User: The target is a C2 domain-containing protein from Adineta steineri.

Target sequence: MPTGTLEVIIAEGRRLKDKDTVGQSDPYVEIYLHHKYKQRTTTIQNTNDPVWNERFTFNLHPKDDTIHFDVYDSDVGGKDAIGNGKVKLKHVFDDGKFDDWVKLPAHLGLSNHGDIHVIMTFTPS

Starting antibody Fv, with heavy (HC) and light (LC) chains each numbered sequentially: VH: QVQLQESGPGLVKPSETLSLTCTVSGFSYSGRAAHWVRQAPGKGLEWLGVIYGSGSTDYNTPFTSRLTISVDTSKNQFSLKLSSVTAADTAVYYCARRPDMAFAHWGQGTLVTVSS VL: EIVLTQSPDFQSVTPKEKVTITCRASQSVGSLLHWYQQKPDQSPKLLIKHASTLESGIPSRFSGSGSGTDFTLTINSLEAEDAATYYCQQSFQSPYTFGQGTKLEIK

This is the structural model for those sequences.
């Protein structure tokens, strides 16, 4: 695993809701390589199609292989995310840049609760 | 195995639009981006641009006003359009993918000749 | 834009000899420099990635070295099938650029 800096932009989300719920969400995204060190976006109120355009920086260590994106509705207390996305860092390294929509399967992985547009740039050290 | 195949008209008239398609088969996830590279007869290789999974693009500076790269994910196809062509655009056109930031996968290339 | 200058432009060599081709970048590209072989009427073929890593399936007579601005491709015991044009290419920054090529012929 190469070492370096990973810049992560959480650009936007679309169709961000649990299929068992109706109405608008107050979504935010938690981003992490390891569960102890999470960063998060601001919350965008009353939308299932939020626009964030928020930038985060992570230092990559040799053991890091996956980046996680957990999407929550701030109006809903508890542990359950709207959806959990992940990207293998190999996909960022292959092109030096990842720029795609990340799908958000539900907690059990059986349904999709929208996707988020994520842009990641790797700078080797 | 990832395989790339370019297709399109081999002859294009000056001032018209060159239009090519790259079909990807044997897909693996690695490298959602696709690149276009060309080579004029007897000359070196020239990178034209890239399209990412989101549809966003990055074009080589001389081509920013004439080049459009697009993707049709339902068909695993990437397209190149180059407008206002001249004889200088006569080349073999390649689509390529770049695992580990190095061009390991190339199509066979297709010659496009710009002539009246 | 990063200009890559190869040397020599052309070389005629005897089988089993050692061949050295250089590539100089107009600014540092770190290790993000790759080497390709292209035979007539064929697509380029990746030989060396990241300056020195041999691509799977490439004969061990090929090797690469260098970092920053100065890079070398070496063929340690030339074989007849190595007659081709060789290109260096940087992936450090867009626009991604190729060297002008080195044509290698067998005497």
């Amino acid at each position: 695993m190469p070492t370096g800096t990973l810049e992560v932009i959480i650009a936007e989300g679309r169709r961000l809701k649990d299929k068992d719920t109706v109405g608008q969400s107050d979504p935010y995204v938690e981003i992490y390589l390891h569960h102890k060190y999470k960063q998060r976006t601001t919350t965008i109120q009353n939308t299932n199609d939020p626009v964030w355009n928020e930038r985060f920086t992570f230092n990559l260590h040799p053991k890091d292989d996956t980046i996680h994106f957990d999407v929550y509705d701030s109006d809903v207390g508890g542990k359950d995310a709207i959806g959990n996305g992940k990207v293998k860092l190999k996909h960022v390294f292959d092109d030096g840049k990842f720029d795609d929509w990340v799908k958000l399967p539900a907690h059990l992985g059986l349904s999709n609760h929208g996707d988020i547009h994520v842009i990641m740039t790797f700078t080797p050290s | 195995q990832v395989q790339l195949q370019e297709s399109g008209p081999g002859l294009v008239k000056p001032s018209e639009t060159l239009s090519l398609t790259c079909t990807v088969s044997g897909f693996s996830y690695s490298g959602r981006a696709a690149h276009w590279v060309r080579q004029a007869p007897g000359k070196g290789l020239e990178w034209l641009g890239v399209i990412y999974g989101s549809g966003s693009t990055d074009y080589n500076t001389p081509f920013t006003s004439r080049l459009t790269i697009s993707v049709d994910t339902s068909k695993n196809q990437f397209s190149l359009k180059l407008s206002s062509v001249t004889a200088a655009d006569t080349a073999v056109y390649y689509c390529a993918r770049r695992p580990d930031m190095a061009f390991a996968h190339w199509g066979q290339g297709t010659l496009v000749t710009v002539s009246s | 834009e990063i200009v890559l200058t190869q040397s020599p432009d052309f070389q005629s060599v005897t089988p089993k000899e050692k061949v050295t081709i250089t590539c100089r970048a107009s600014q540092s590209v770190g290790s993000l420099l790759h080497w390709y072989q292209q035979k007539p009427d064929q697509s380029p073929k990746l030989l060396i990635k990241h300056a020195s890593t041999l691509e799977s399936g490439i004969p061990s007579r090929f090797s690469g070295s260098g970092s920053g601005t100065d890079f070398t491709l070496t063929i340690n015991s030339l074989e007849a099938e190595d007659a081709a044009t060789y290109y260096c290419q940087q992936s450090f920054q867009s626009p991604y650029t190729f060297g002008q090529g080195t044509k290698l012929e067998i005497k």

All structures and binding effects discussed here are computed predictions rather than measurements.

What does HC Y52W do?

Model: It is predicted to impair binding severely. HC Y52, in CDR-H2, lies against target K97 and D99, whereas the tryptophan candidate has no reliably modelled pose. The larger ring may not fit there. The starting design remains the reference, the best so far and the basis for each new candidate.

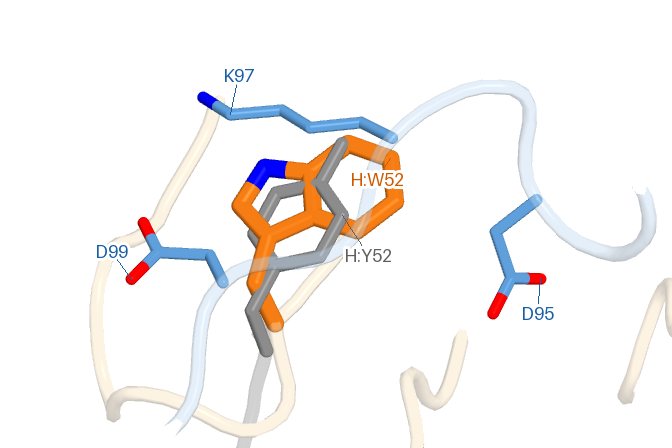
HC Y52W is overlaid on the reference pose near target D95, K97 and D99, with the old side chain gray, the new one orange and target residues blue. Only one of the repeated predictions is pictured each time, with dashes for its possible hydrogen bonds; the text goes by what most predictions agree on, which may be fewer bonds.

User: What about HC Y52M/R98N?

Model: The pair is expected to hurt badly. It removes both the ring resting on target K97 and D99 and the CDR-H3 arginine that hydrogen-bonds to the backbone of target D95. No dependable complex emerges, and the blame cannot be divided between the mutations.

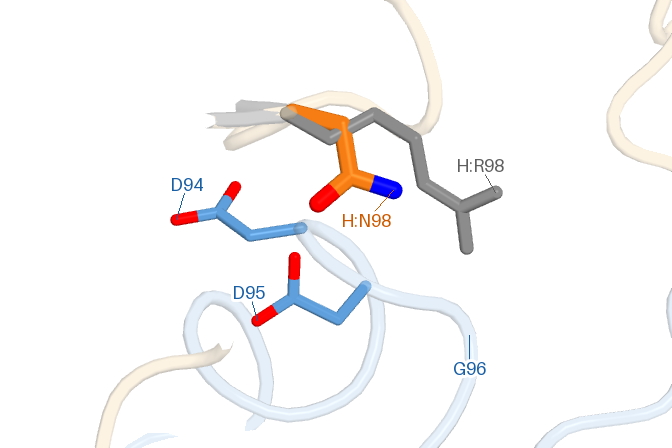
HC R98N is superimposed on the reference pose beside target D94, D95 and G96.

User: How does HC R32G fare?

Model: Predicted binding is essentially unchanged, so the reference stays. HC R32, in CDR-H1, only grazes target D95. With glycine, the antibody sits differently and this position brushes target D99. The arginine seems to contribute little in this background.

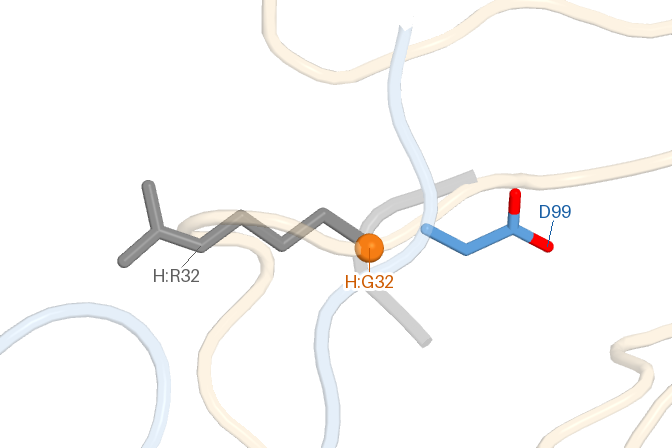
HC R32G appears near target D99, with the old binder laid onto the new pose.

User: And LC L32E?

Model: This mutation is predicted to impair binding greatly. LC L32, in CDR-L1, sits at the edge of target P124, and with glutamate the antibody cannot be placed with confidence. A charged group is plausibly a poor neighbor for the nonpolar proline ring.

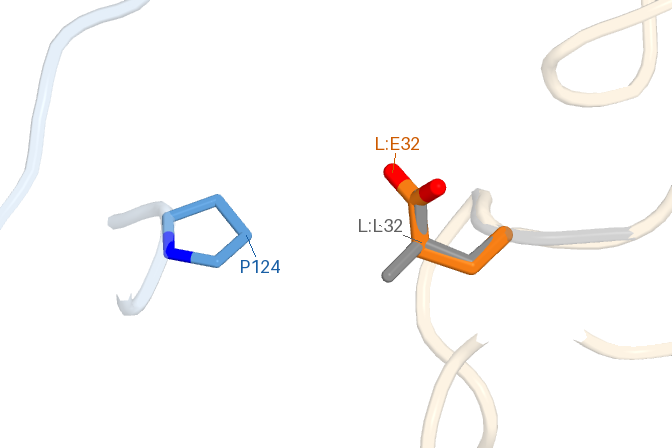
LC L32E is overlaid on the reference pose next to target P124.

User: What happens with HC Y52R?

Model: Arginine is expected to hurt a great deal. It could in principle pair with target D99, but the tyrosine it replaces also lies against target K97, which may repel it. The pose is too uncertain to check that idea.

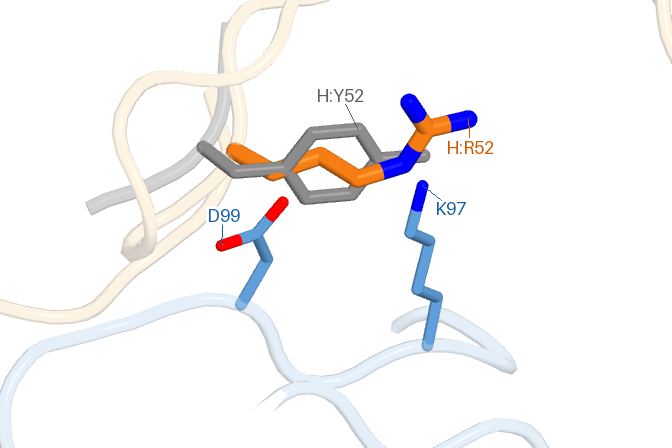
HC Y52R is placed on the reference pose alongside target K97 and D99.

User: What does HC G53Y/LC L32Y do?

Model: Together they are predicted to impair binding sharply. In the reference, HC G53 makes a backbone-to-backbone hydrogen bond with target D99, and LC L32 just reaches target P124. Either new ring might crowd the interface, but no trustworthy pose is available and neither mutation is isolated here.

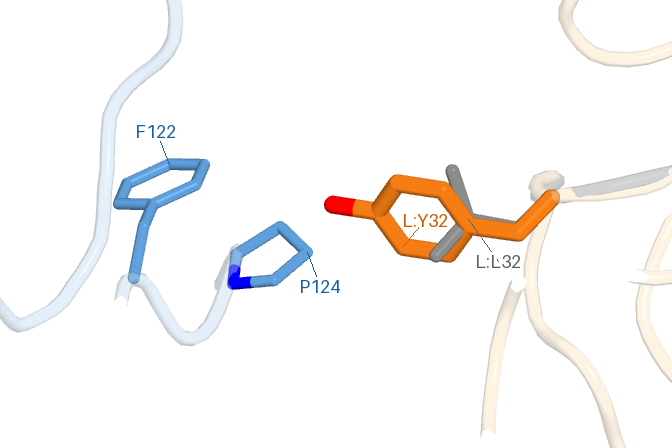
LC L32Y is superimposed on the reference pose near target F122 and P124.

User: How about LC L32D?

Model: It is expected to hurt severely. The leucine's light touch on target P124 gives way to an undetermined pose, as with glutamate. Both acids fare badly despite their different lengths, which suggests that the trouble is charge or lost nonpolar surface.

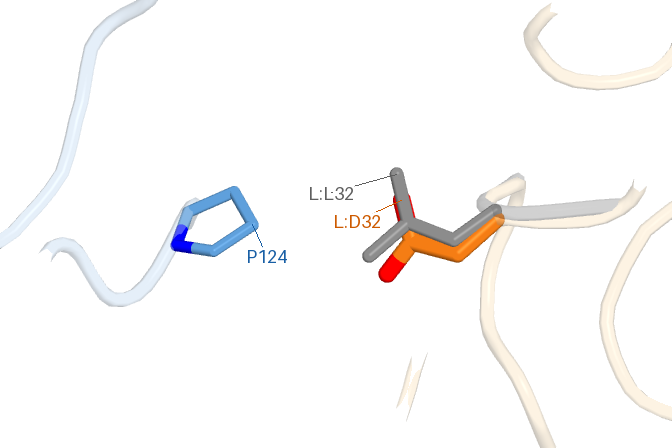
LC L32D is laid onto the reference pose beside target P124.

User: And HC Y52G?

Model: Glycine is predicted to impair binding heavily. It leaves no side chain to cover target K97 and D99, and no convincing complex forms in the model. Since larger, charged and minimal replacements all lose, this site appears to suit tyrosine's particular size and shape.

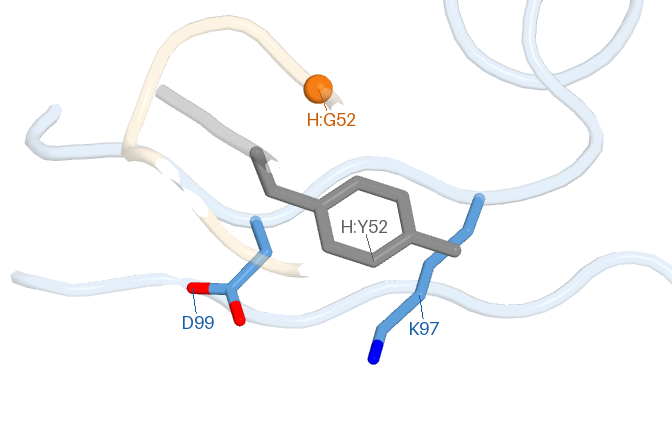
HC Y52G is shown with target K97 and D99.

User: What does HC D100M do?

Model: It is predicted to improve binding greatly, and this candidate becomes the reference. The CDR-H3 aspartate shares a backbone hydrogen bond with target D94, but also holds its negative charge close to that acid. Methionine instead nestles against target P2, F93 and F122, and its backbone bonds to that of F93.

Nearby, HC H35 gains a hydrogen bond to target D95, and HC R98 packs against the same residue and forms a salt bridge with it. HC M101 loses its backbone bond to target D94. The benefit probably comes from relieving repulsion while covering a hydrophobic patch.

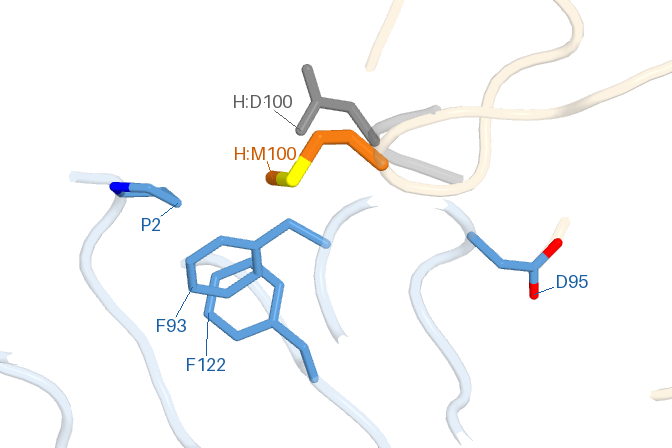
HC D100M appears among target P2, F93, D95 and F122, with the old binder laid onto the new pose.

User: How does HC R98L/M100D compare?

Model: This combination is expected to hurt, so it is not kept. HC L98 still rests on target D95 but cannot form the salt bridge. Aspartate at HC 100 gives up target P2, F93 and F122 and returns to its backbone bond with target D94. The backbone of HC M101 switches partners from target D95 to D94, and HC S56 gains a hydrogen bond to target D99. Losing the hydrophobic contact is a plausible cost, although the two effects are not separated.

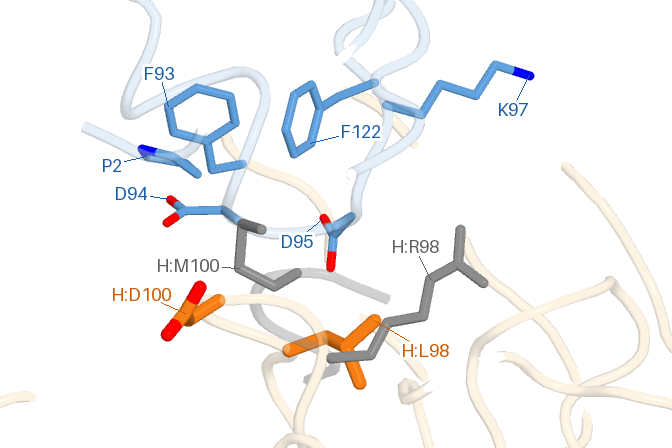
HC R98L/M100D is shown with target P2, F93, D94, D95, K97 and F122.

User: What about HC S56D?

Model: It is predicted to impair binding drastically. In the reference, this CDR-H2 serine lies just within reach of target D99 and H117. The aspartate candidate has no reliable pose, perhaps because it brings a negative charge up to target D99.

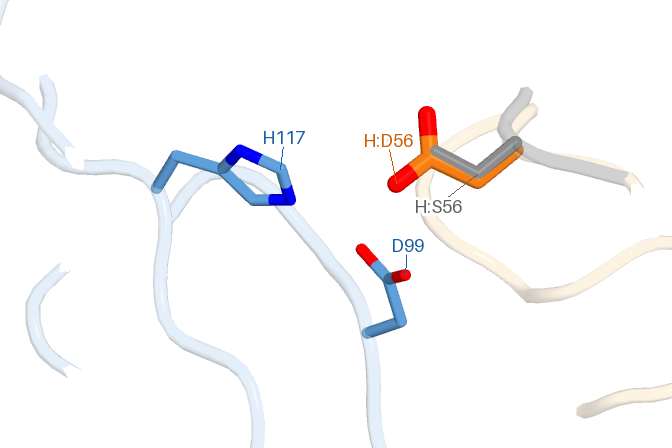
HC S56D is overlaid on the reference pose near target D99 and H117.

User: And HC P99I?

Model: Isoleucine is expected to help, and it is carried into the new reference. Proline only skims target F93, D94 and D95, whereas isoleucine packs against D94. CDR-H1 also engages: HC R32 meets target H91 and forms a salt bridge with target D95, while the HC A33 backbone hydrogen-bonds to that aspartate. In exchange, target D95 loses its hydrogen bond from HC H35 and its packing and salt bridge with HC R98. Removing proline's backbone constraint may let the loops settle more favorably.

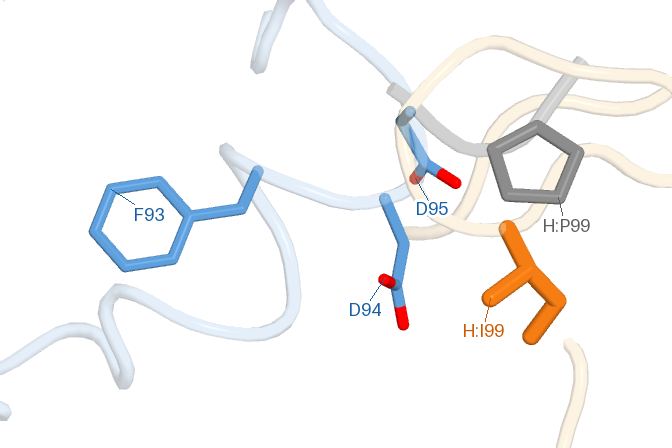
HC P99I is shown beside target F93, D94 and D95.

User: What happens with HC R98L/I99N?

Model: The pair is predicted to improve binding, and both mutations join the reference. At HC 98, a hydrogen bond to the backbone of target D95 is replaced by leucine packing on that residue. HC N99 has less contact with target D94 than isoleucine does. HC R32 gains packing on target D95 and loses a salt bridge to target D94. These trades do not clearly explain the gain, and neither mutation can take the credit alone.

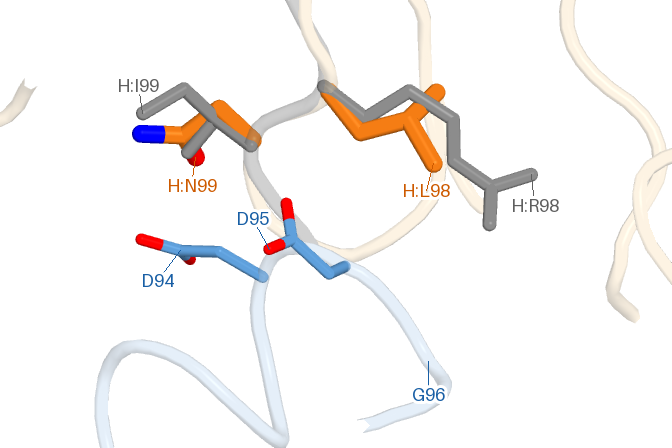
HC R98L/I99N appears with target D94, D95 and G96.

User: What does HC N99P do?

Model: Proline is expected to hurt badly, so asparagine stays. Both residues merely brush target D94, and the differences lie elsewhere. HC R32 loses its packing and salt bridge with target D95, the HC M100 backbone bonds to the backbone of target D94 instead of its side chain, and HC S54 gains contact with target H117. Proline now trails both isoleucine and asparagine, suggesting that this position acts through loop shape more than direct contact.

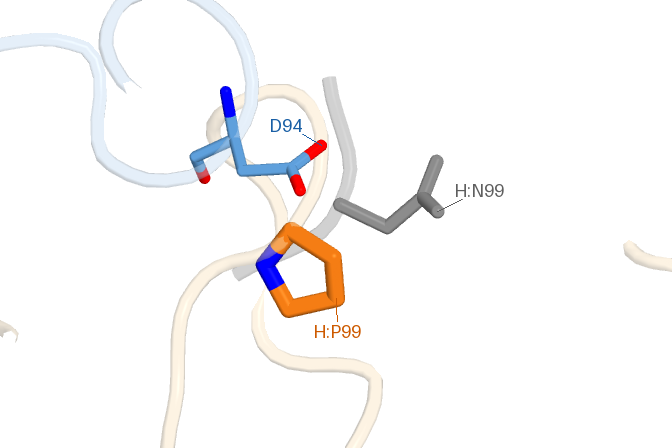
HC N99P is shown next to target D94.

User: How does HC G53Y fare on its own?

Model: It is predicted to impair binding. Tyrosine lies against target D100, but glycine's backbone bond to target D99 disappears. HC A33 also stops packing on target D95, although HC R32 gains a salt bridge to target D94. Glycine probably allows a close backbone approach that is worth more than the added surface.

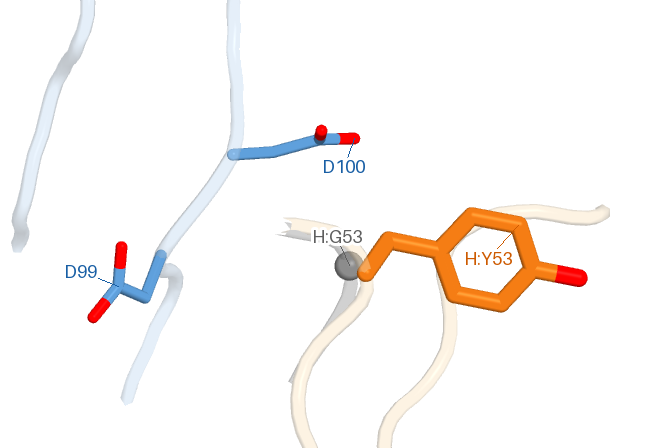
HC G53Y appears beside target D99 and D100.

User: What about HC S54N?

Model: This mutation is expected to hurt. Serine packs on target D99 and D100, pairs backbones with D99, and uses its hydroxyl to bond to both the side chain and backbone of that residue. Asparagine keeps most of this and adds hydrogen bonds to target H117 and D100, while LC H50 comes to rest on target P124. However, the bond from the side chain to the target D99 backbone is lost. That may matter, though the contacts alone do not settle it.

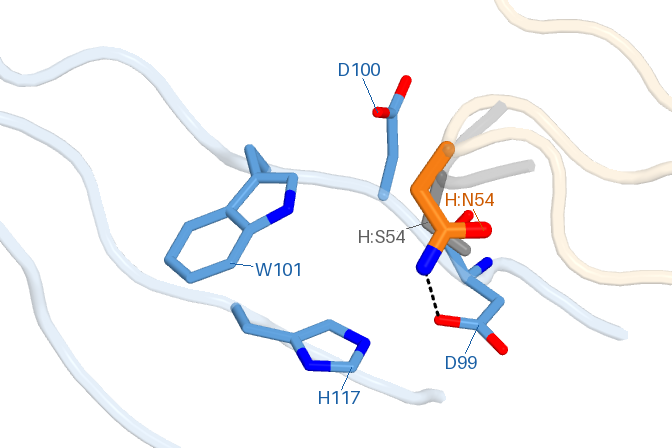
HC S54N is shown with target D99, D100, W101 and H117.

User: And HC S54R?

Model: Arginine is predicted to impair binding, leaving the reference unchanged. It keeps the backbone pairing and packing with target D99, reaches target W101 and H117, and hydrogen-bonds to the latter. Yet serine's hydroxyl bonds and its contact with target D100 are gone, as is the backbone bond between HC G53 and target D99. Both replacements suggest that a short hydroxyl suits this spot better than a longer reach.

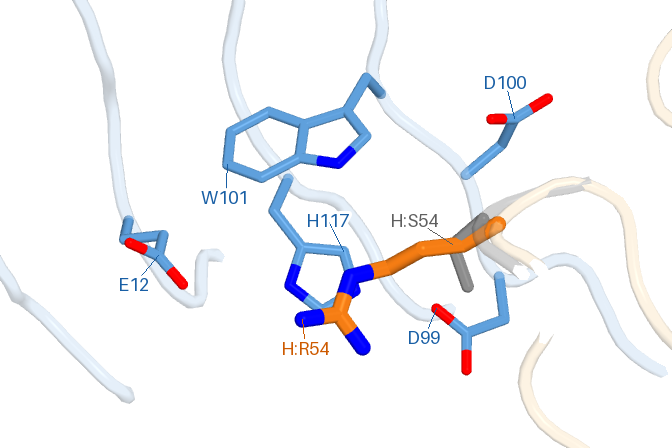
HC S54R appears among target E12, D99, D100, W101 and H117.

User: Which candidate is best overall?

Model: The one carrying HC R98L/P99N/D100M relative to the start, a combination predicted to improve binding greatly. Its interface is modelled with confidence.

Final sequence: VH: QVQLQESGPGLVKPSETLSLTCTVSGFSYSGRAAHWVRQAPGKGLEWLGVIYGSGSTDYNTPFTSRLTISVDTSKNQFSLKLSSVTAADTAVYYCARLNMMAFAHWGQGTLVTVSS VL: EIVLTQSPDFQSVTPKEKVTITCRASQSVGSLLHWYQQKPDQSPKLLIKHASTLESGIPSRFSGSGSGTDFTLTINSLEAEDAATYYCQQSFQSPYTFGQGTKLEIK

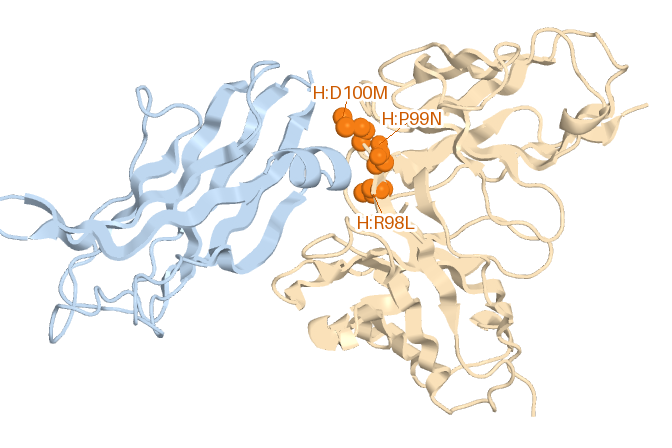
The whole final complex is shown with the target pale blue, the binder pale orange and the side chains that differ from the start as orange spheres.

User: What does this target want from a binder?

Model: The predictions favor a hydrophobic side chain at HC 100, where methionine covers target P2 and F93, the clearest gain from a single mutation. Beside it, HC M101 bonds to the backbone of target D94 and lies against target G96 and P124. Leucine at HC 98 and asparagine at HC 99 are favored as a pair. In that setting, target D95 is held by HC L98, the HC A33 backbone and a salt bridge from HC R32.

Along the target strand bearing K97 and D99, they favor tyrosine at HC 52 for packing, glycine at HC 53 for backbone pairing, and small hydroxyl side chains at HC 54 and HC 56 for hydrogen bonds to target D99. Leucine at LC 32 supplies a nonpolar partner for target P124.

They disfavor acids at HC 56, HC 100 and LC 32, proline at HC 99, replacement of HC Y52, and added bulk at HC 53 or HC 54, even where that bulk makes new contacts.